Nanobody edits at the helix and strand edge of a Bacillaceae acylphosphatase

The binder covers a surface of this Bacillaceae acylphosphatase where a helix runs beside the edge of a beta sheet. The patch combines exposed backbone, several acidic side chains and some nonpolar ones. The binder is a 125-residue nanobody that initially meets the strand with CDR2 and the adjoining framework, and the helix mainly with CDR3. All structures and binding effects here are predictions, and none has been measured.

Target sequence: MGIGLWKEVIDVKRYHAIVSGRVQGVGFRFQAQMNAQTHDLTGWVRNKSNGDVELEIQGDPKNIETFFESLHTLRFPAKIKHIEQNEKEPLPHEKKFVIYH

Starting binder sequence: EVQLVESGGGLVQPGGSLRLSCAASGFTVSDYAMAWFRQAPGKEREGVSGINEKYGSTYYADSVKGRFTISSDNAKNTVYLQMNSLRPEDTAVYYCARGSASTYGVFLPEFFDYWGKGTLVTVSS

Modelled complex:
């Protein structure tokens, strides 16, 4: 029960989120990628045909908290109205946060 | 004093509906992450749904998405969980919880510092 237990694998979580508001054509996906990279998170982001942005984000839950908080610092005209999220199974070996076009 | 009082549990047949209420006192629900957790016999407590009005976020466990809806009524300082299309595996004690000041969009038990006593939901034929 030595060093391994106090270095217990960081609880890796994965979330799916739908972001609504004025979030397309305003730099949102690029800001999300930057924020994810800054906080060592992996996943992806894409525009949906209904005007929403869809993303998945994976990593340390505390860093995921910071990621969602940081999305609210977007510059005008970007504005988040709502984020709906749910937990997903983590993916092994995901290395990047990718923008899908 | 912070208090959370759940109500609305009961016995219901599969496919039925219930609405749970969490009446809060001692704080304003719209200033904190609020969540429903549940615990079935022999299982660990799991997050069901959450809401953080300050950041405009909602959360649903994958198993309840599309069937359950979380909402709040700020005039009544109350959080609701509308549960539709209930299944036997939804049988559990349901707890209302308030997040800490740093809880924004991740709804895990360790991020919640106040808990109600729970209300029992039984889904059985």
């Amino acid at each position: 029960m030595g060093i391994g237990l106090w270095k217990e694998v960081i609880d890796v979580k994965r979330y799916h989120a739908i972001v609504s508001g004025r979030v397309q054509g305003v730099g949102f996906r690029f800001q999300a990628q930057m924020n994810a990279q800054t906080h060592d998170l992996t996943g992806w982001v894409r525009n949906k045909s209904n005007g929403d942005v869809e993303l998945e984000i994976q990593g340390d839950p505390k860093n995921i908290e910071t990621f969602f908080e940081s999305l609210h610092t977007l510059r005008f005209p970007a504005k988040i109205k709502h984020i709906e999220q749910n937990e997903k199974e983590p993916l092994p070996h995901e290395k990047k946060f990718v923008i899908y076009h | 004093e912070v208090q959370l009082v759940e109500s609305g549990g009961g016995l219901v047949q599969p496919g039925g509906s219930l609405r749970l209420s969490c009446a809060a006192s001692g704080f304003t629900v719209s200033d904190y992450a609020m969540a429903w957790f549940r615990q079935a016999p022999g299982k660990e407590r799991e997050g069901v749904s959450g809401i953080n009005e300050k950041y405009g976020s909602t959360y649903y466990a994958d198993s309840v998405k599309g069937r359950f809806t979380i909402s709040s009524d700020n005039a009544k300082n109350t959080v609701y969980l509308q549960m539709n299309s209930l299944r036997p595996e939804d049988t559990a004690v349901y707890y209302c919880a308030r997040g800490s000041a740093s809880t924004y969009g991740v709804f895990l038990p360790e991020f919640f510092d106040y808990w109600g006593k729970g209300t029992l939901v039984t889904v059985s034929s």

Residues are numbered sequentially along each chain, not by an antibody scheme. Every edit is in the binder, and each mutant is compared with the parent, the best design up to that point.

1. Y55R and Y59F, both in CDR2, are together predicted to destabilize the complex. In the parent, Tyr55 rests against target His72, while Tyr59 lies along target Gln85, Asn86 and Glu87. The mutant cannot be placed reliably on the target, so its contacts are unknown and neither edit can be singled out. The starting design remains the parent.

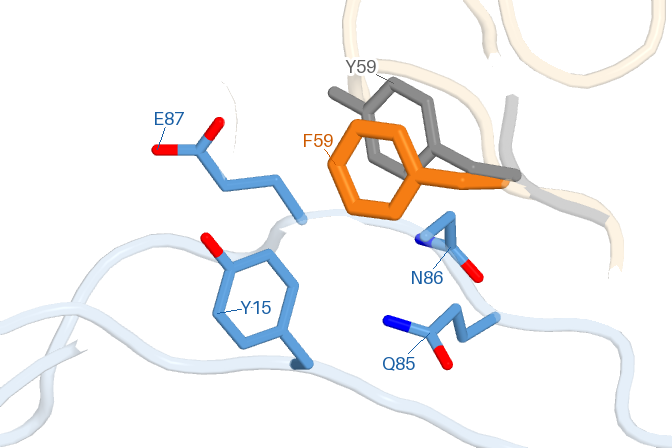
Y59F beside target Tyr15, Gln85, Asn86 and Glu87, with the old side chain in gray, the new one in orange and target residues in blue. Here and below, any dashes link polar atoms that lie close in one sampled model; the text follows the consensus of the predictions, so the two can differ.

2. For T58L in CDR2 with F107L in CDR3, the predicted effect is positive. Binder Leu58 gives up threonine's hydrogen bond to target His82 but still touches it and keeps the backbone pairing with target Ile83 and Gln85. Binder Phe107 grazes target Tyr15 and Gln85, and Leu107 grazes only Tyr15. Elsewhere, binder Tyr55 gains packing and a hydrogen bond with target Glu69, while binder Gly105 and Val106 each lose a contact. This comparison does not show which edit helps, and both are carried forward.

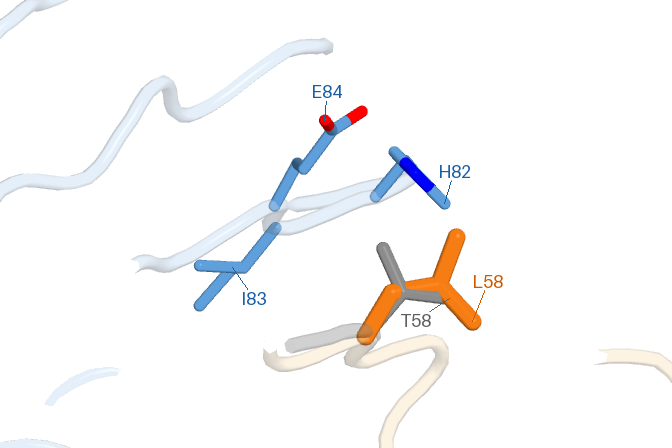
T58L with target His82, Ile83 and Glu84.

3. L108Y, in CDR3, has an essentially neutral predicted effect. The parent's Leu108 sits against target Pro61. Tyrosine keeps that contact, extends to target Asp11 and Lys13, and hydrogen-bonds to Asp11. Binder Val106 regains contact with target Ile64, while binder Tyr55 stops packing against target Glu69. The gains and losses may offset each other, and Leu108 stays.

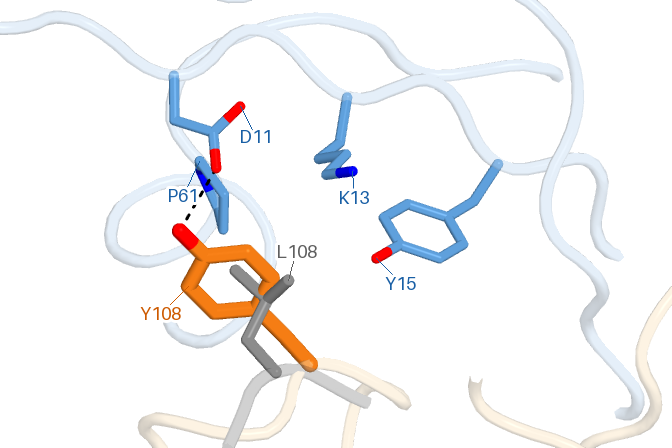
L108Y among target Asp11, Lys13, Tyr15 and Pro61.

4. Combining Y55H in CDR2 with T103N in CDR3 is predicted to destabilize the complex strongly. The parent's Tyr55 hydrogen-bonds to target Glu69 and lies against both Glu69 and His72, whereas its Thr103 only brushes target Glu65. No dependable binding arrangement emerges for the mutant. Histidine may be too short to stand in for tyrosine, though the two edits are not separated. Neither is kept.

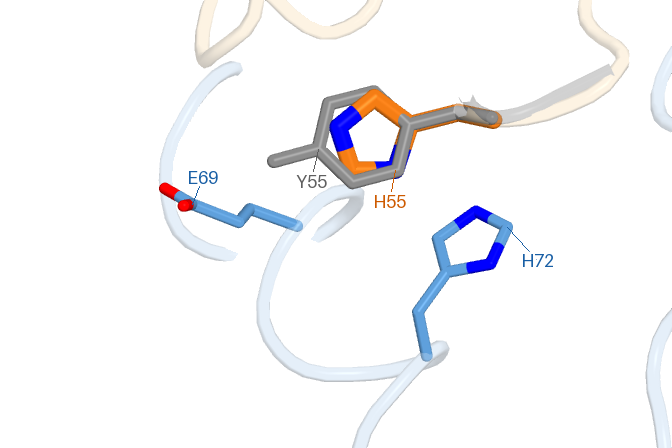
Y55H laid onto the parent's pose, near target Glu69 and His72.

5. L58T restores the original CDR2 threonine and is predicted to stabilize the complex. Both residues touch target His82 and pair through the backbone with target Ile83 and Gln85, but threonine adds a hydrogen bond to His82, the likely source of the gain. This mutant becomes the parent. It differs from the start only by F107L, which isolates that edit as favorable, although its faint contact with the target does not explain why.

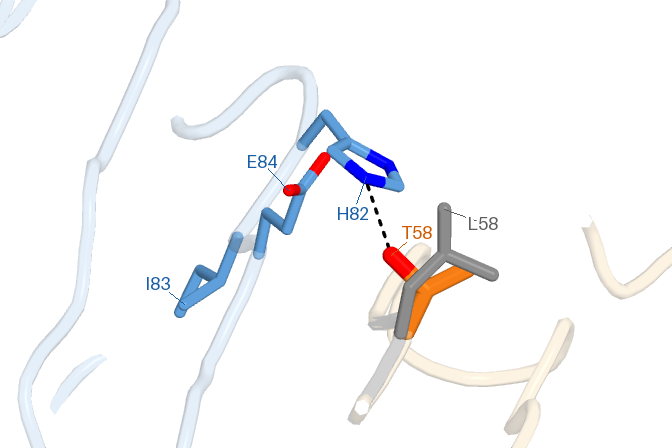
L58T next to target His82, Ile83 and Glu84.

6. The CDR2 pair Y55R and S57D has a strongly negative predicted effect. It replaces the binder ring that engages target Glu69 and His72, along with a serine that skims target His82, Ile83 and Gln85. The mutant's placement is too uncertain to assign contacts. Arginine could in principle pair with a glutamate, but no such benefit is evident in this combination, and the parent stands.

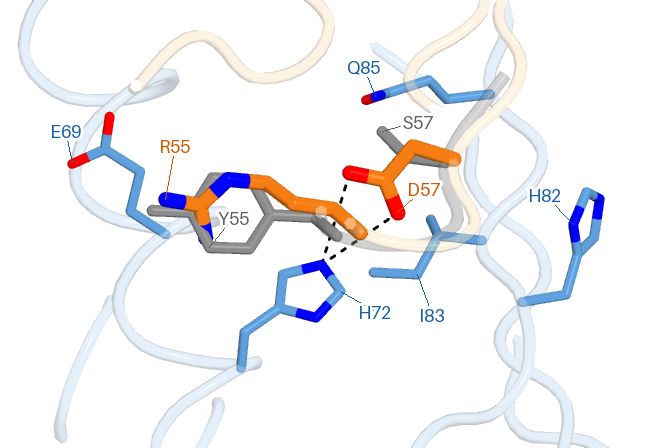
Y55R and S57D with target Glu69, His72, His82, Ile83 and Gln85.

7. S57W alone, in CDR2, is predicted to destabilize the complex. Where serine hardly reaches the strand, tryptophan presses against target Ile83 and hydrogen-bonds to target Gln85. Binder Tyr59 and Tyr104 also gain contacts. However, Tyr59 loses its hydrogen bond to target Gln85, and binder Tyr55 loses its hold on target Glu69. The large ring seems to cost its neighbors more than it adds, so Ser57 stays.

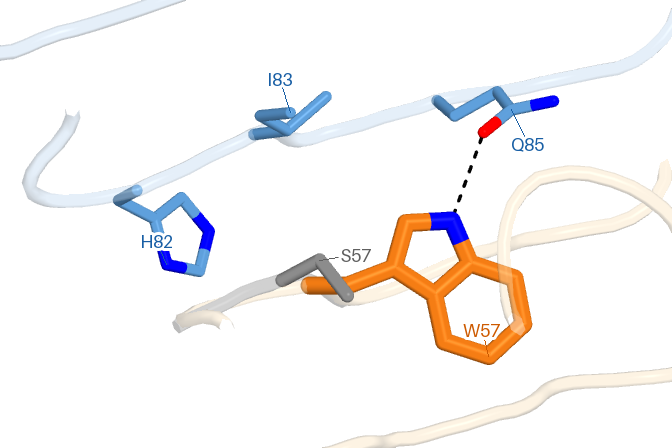
S57W beside target His82, Ile83 and Gln85.

8. With P109R in CDR3, the predicted effect is negative. Neither proline nor arginine makes lasting contact with the target. Even so, binder Asp62 loses its salt bridge to target Lys88, binder Phe111 leaves target Pro61, and binder Tyr59 trades a hydrogen bond with target Gln85 for contact with Asn86. Proline restricts the backbone and may hold the loop in a useful shape. The edit is dropped.

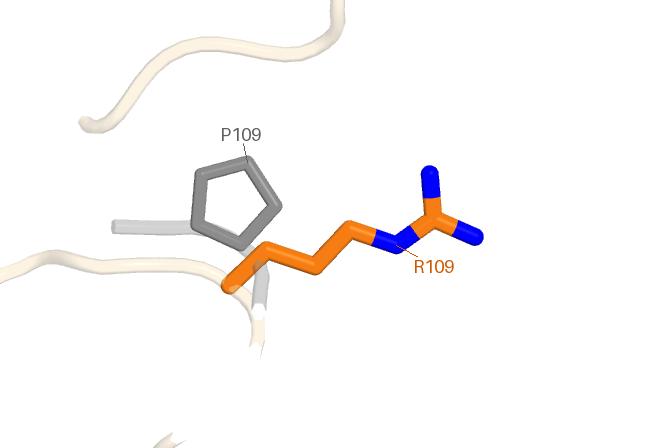
P109R, with no target residue near enough to be drawn.

9. Y55E in CDR2 and F111I in CDR3 are predicted to destabilize the complex greatly. Both remove binder rings from the helix: Tyr55 from target Glu69 and His72, and Phe111 from target Pro61 and Glu65. Lost aromatic packing is a plausible cause, but the mutant has no trustworthy bound structure and the cost cannot be divided between the edits. The parent is unchanged.

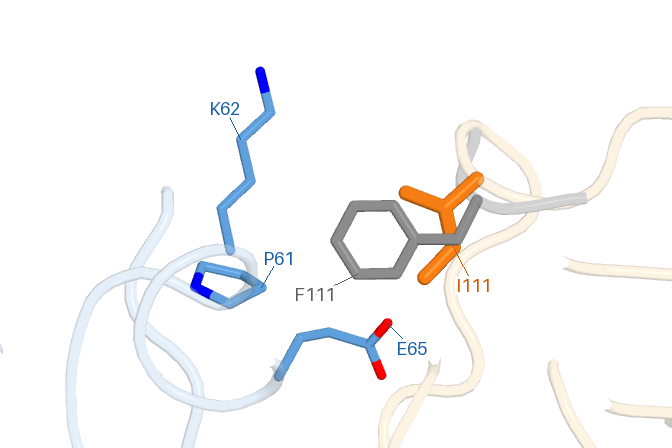
F111I superimposed on the parent's pose, with target Pro61, Lys62 and Glu65.

10. Y55E on its own has a strongly negative predicted effect. Again no reliable placement results, so this single CDR2 edit is enough to unsettle the modelled complex. Glutamate removes the ring that lies on target His72 and would put a negative charge near target Glu69, tyrosine's hydrogen-bond partner. Either change could contribute, and Tyr55 is retained.

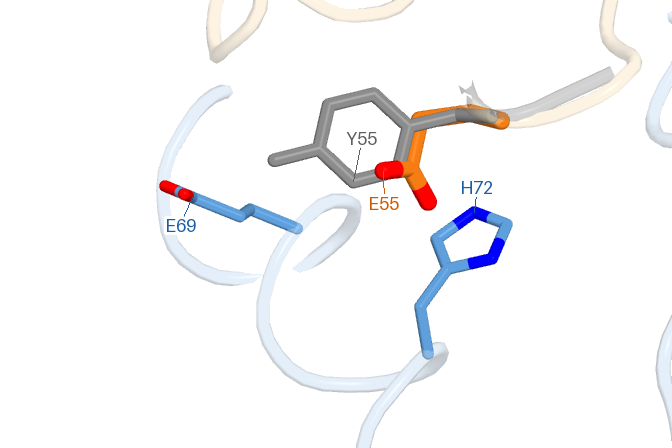
Y55E laid onto the parent's pose, beside target Glu69 and His72.

11. Y55F in CDR2, paired with F111Y in CDR3, is predicted to destabilize the complex severely. Both binder rings survive, yet the mutant's position on the target is unresolved. Phe55 lacks the hydroxyl for bonding to target Glu69, and Tyr111 adds one to a ring that meets target Pro61 and Glu65 in the parent. A ring alone may not suffice at position 55, though F111Y could also be responsible. Both edits are discarded.

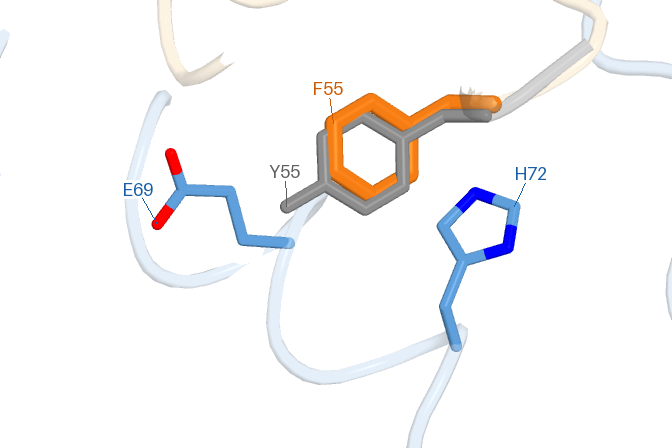
Y55F with target Glu69 and His72.

12. For Y59F in CDR2 with V106I in CDR3, the predicted effect is positive. Binder Phe59 still lies against target Gln85, without tyrosine's hydrogen bond. Binder Ile106 keeps valine's contacts with target Tyr15 and Glu65, including the backbone hydrogen bond to Glu65, and also reaches target Ile64 and Phe68. Its extra carbon probably fills this nonpolar space better, but neither edit is tested alone. Both pass into the new parent.

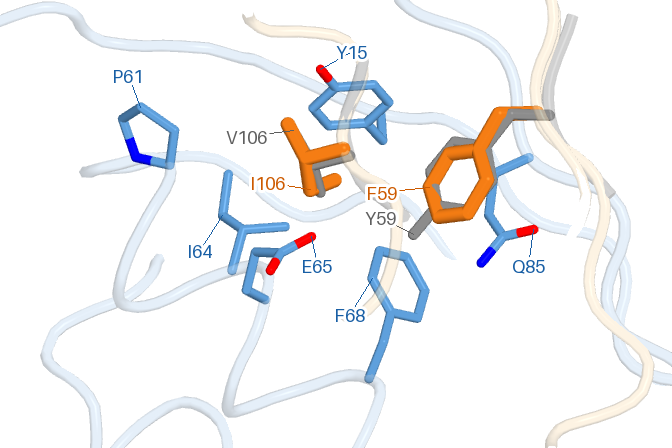
V106I and Y59F with target Tyr15, Pro61, Ile64, Glu65, Phe68 and Gln85.

13. S57W in CDR2 plus G105M in CDR3 gives a large negative predicted effect. Here binder Trp57 touches the strand as lightly as serine does. The backbone of binder residue 105 switches its hydrogen bond from target Glu65 to Gln85, and binder Tyr55, Tyr60 and Ile106 lose interactions with target Glu69, Glu87 and Phe68, respectively. Replacing glycine may distort the loop, adding to any cost from tryptophan. Neither edit is adopted.

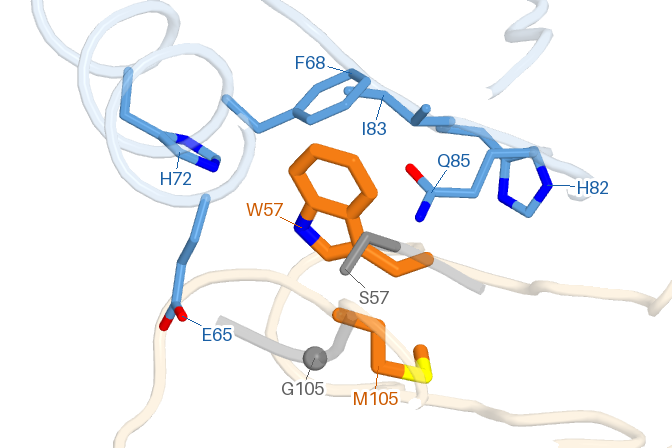
S57W and G105M with target Glu65, Phe68, His72, His82, Ile83 and Gln85.

14. Together, S57W in CDR2 and G99R in CDR3 are predicted to destabilize the complex. Binder Arg99 forms a salt bridge with target Glu65 where glycine has no stable contact, and binder Trp57 engages target Ile83 and Gln85. Binder Tyr104 also reaches Ile83. Yet hydrogen bonds disappear from binder Tyr55, Asp62 and Tyr104 to target Glu69, Asn86 and Glu65, respectively. The new contacts apparently fail to repay those losses, and the parent stays.

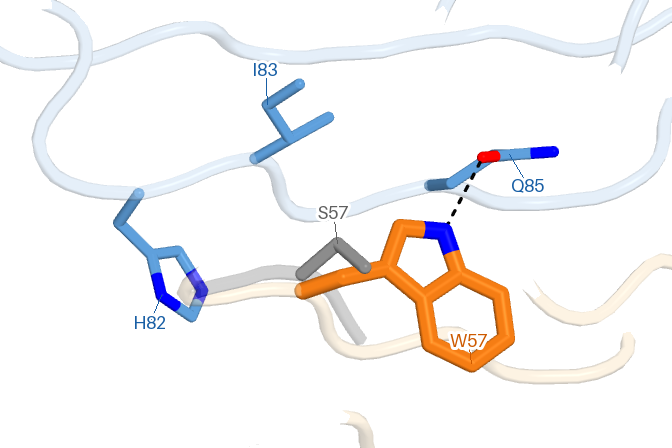
S57W near target His82, Ile83 and Gln85.

15. The predicted effect of Y104W, in CDR3, is strongly negative. Binder Tyr104 nestles against target Glu65, Phe68, Glu69 and His72 and hydrogen-bonds to His72. Tryptophan keeps the backbone bond to Glu65 and reaches target Ile83, but loses the His72 bond and the packing against Glu65. Binder Thr58 and Tyr60 also lose some strand contacts, suggesting that the bulkier ring shifts the wider interface. Tyr104 is kept.

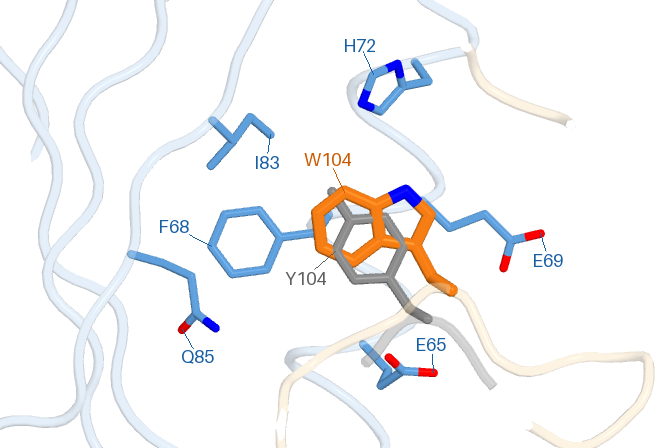
Y104W among target Glu65, Phe68, Glu69, His72, Ile83 and Gln85.

16. S57W in CDR2 with S100A in CDR3 is predicted to destabilize the complex strongly. Binder Trp57 settles against target Ile83, while residue 100 has no persistent target contact in either form. Binder Gly105 gains a backbone bond to target Gln85, but binder Tyr55, Tyr60 and Asp62 lose hydrogen bonds to target Glu69, Glu87 and Asn86, respectively. The Glu69 bond is lost whenever Trp57 is present, which suggests a shared cause, though Ala100 may add to the cost. Both edits are dropped.

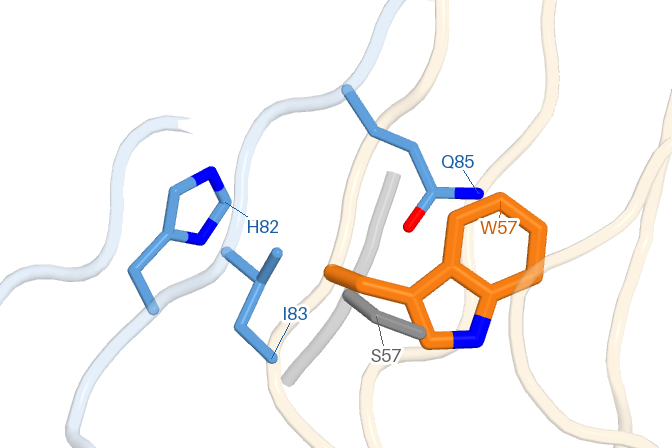
S57W alongside target His82, Ile83 and Gln85.

17. For Y55S in CDR2 and I106V in CDR3, the predicted effect is strongly negative, and no credible bound arrangement is found. Serine is probably too small to span target Glu69 and His72, while valine shortens the side chain that reaches target Ile64 and Phe68. Earlier parents tolerate Val106, so suspicion falls mainly on Y55S. The parent is retained.

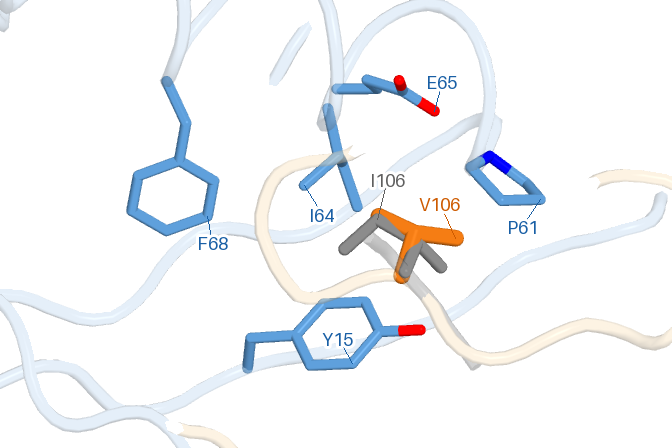
I106V laid onto the parent's pose, with target Tyr15, Pro61, Ile64, Glu65 and Phe68.

The best design overall is mutant 12, which carries Y59F, V106I and F107L. Together these edits are predicted to stabilize the complex greatly relative to the start, although confidence in the modelled interface is only moderate.

Final binder sequence: EVQLVESGGGLVQPGGSLRLSCAASGFTVSDYAMAWFRQAPGKEREGVSGINEKYGSTFYADSVKGRFTISSDNAKNTVYLQMNSLRPEDTAVYYCARGSASTYGILLPEFFDYWGKGTLVTVSS

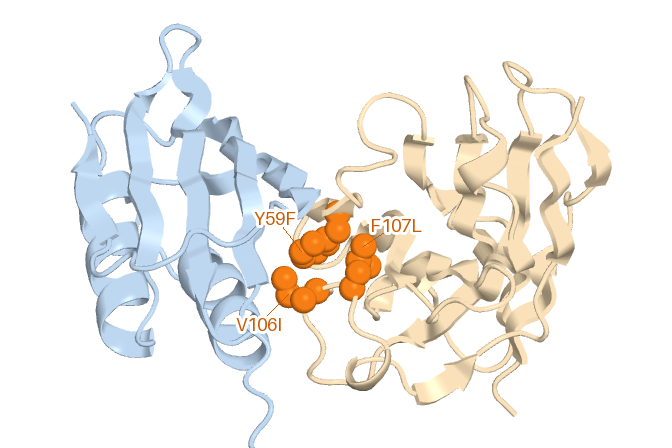
The whole final complex, with the target in pale blue, the binder in pale orange and the side chains changed by Y59F, V106I and F107L as orange spheres.

Along the target's strand, the predictions favor backbone pairing from binder Gly56, Thr58 and Tyr60 to target Ile83, Gln85 and Glu87. Threonine suits position 58 better than leucine, probably because it can bond to target His82. Binder Phe59 covers target Gln85 without needing a hydroxyl, and binder Asp62 supplies an acidic partner for target Lys88.

Along the helix, they favor tyrosines at binder positions 55 and 104, which combine ring packing with hydrogen bonds to target Glu69 and His72. The backbone of binder residues 104 to 106, with glycine in the middle, holds target Glu65. Nonpolar side chains complete the preferred design: isoleucine at 106 against target Tyr15, Ile64 and Phe68, leucine in place of phenylalanine at 107, and binder Leu108 and Phe111 over target Pro61.

The predictions argue against replacing binder Tyr55, since every mutant that does so fares worse, although only Y55E is tested alone. They also disfavor tryptophan at 57 or 104, arginine at 109 and, less certainly, methionine at 105. On this surface, added contacts are not expected to pay when they displace the hydrogen bonds holding the helix and strand.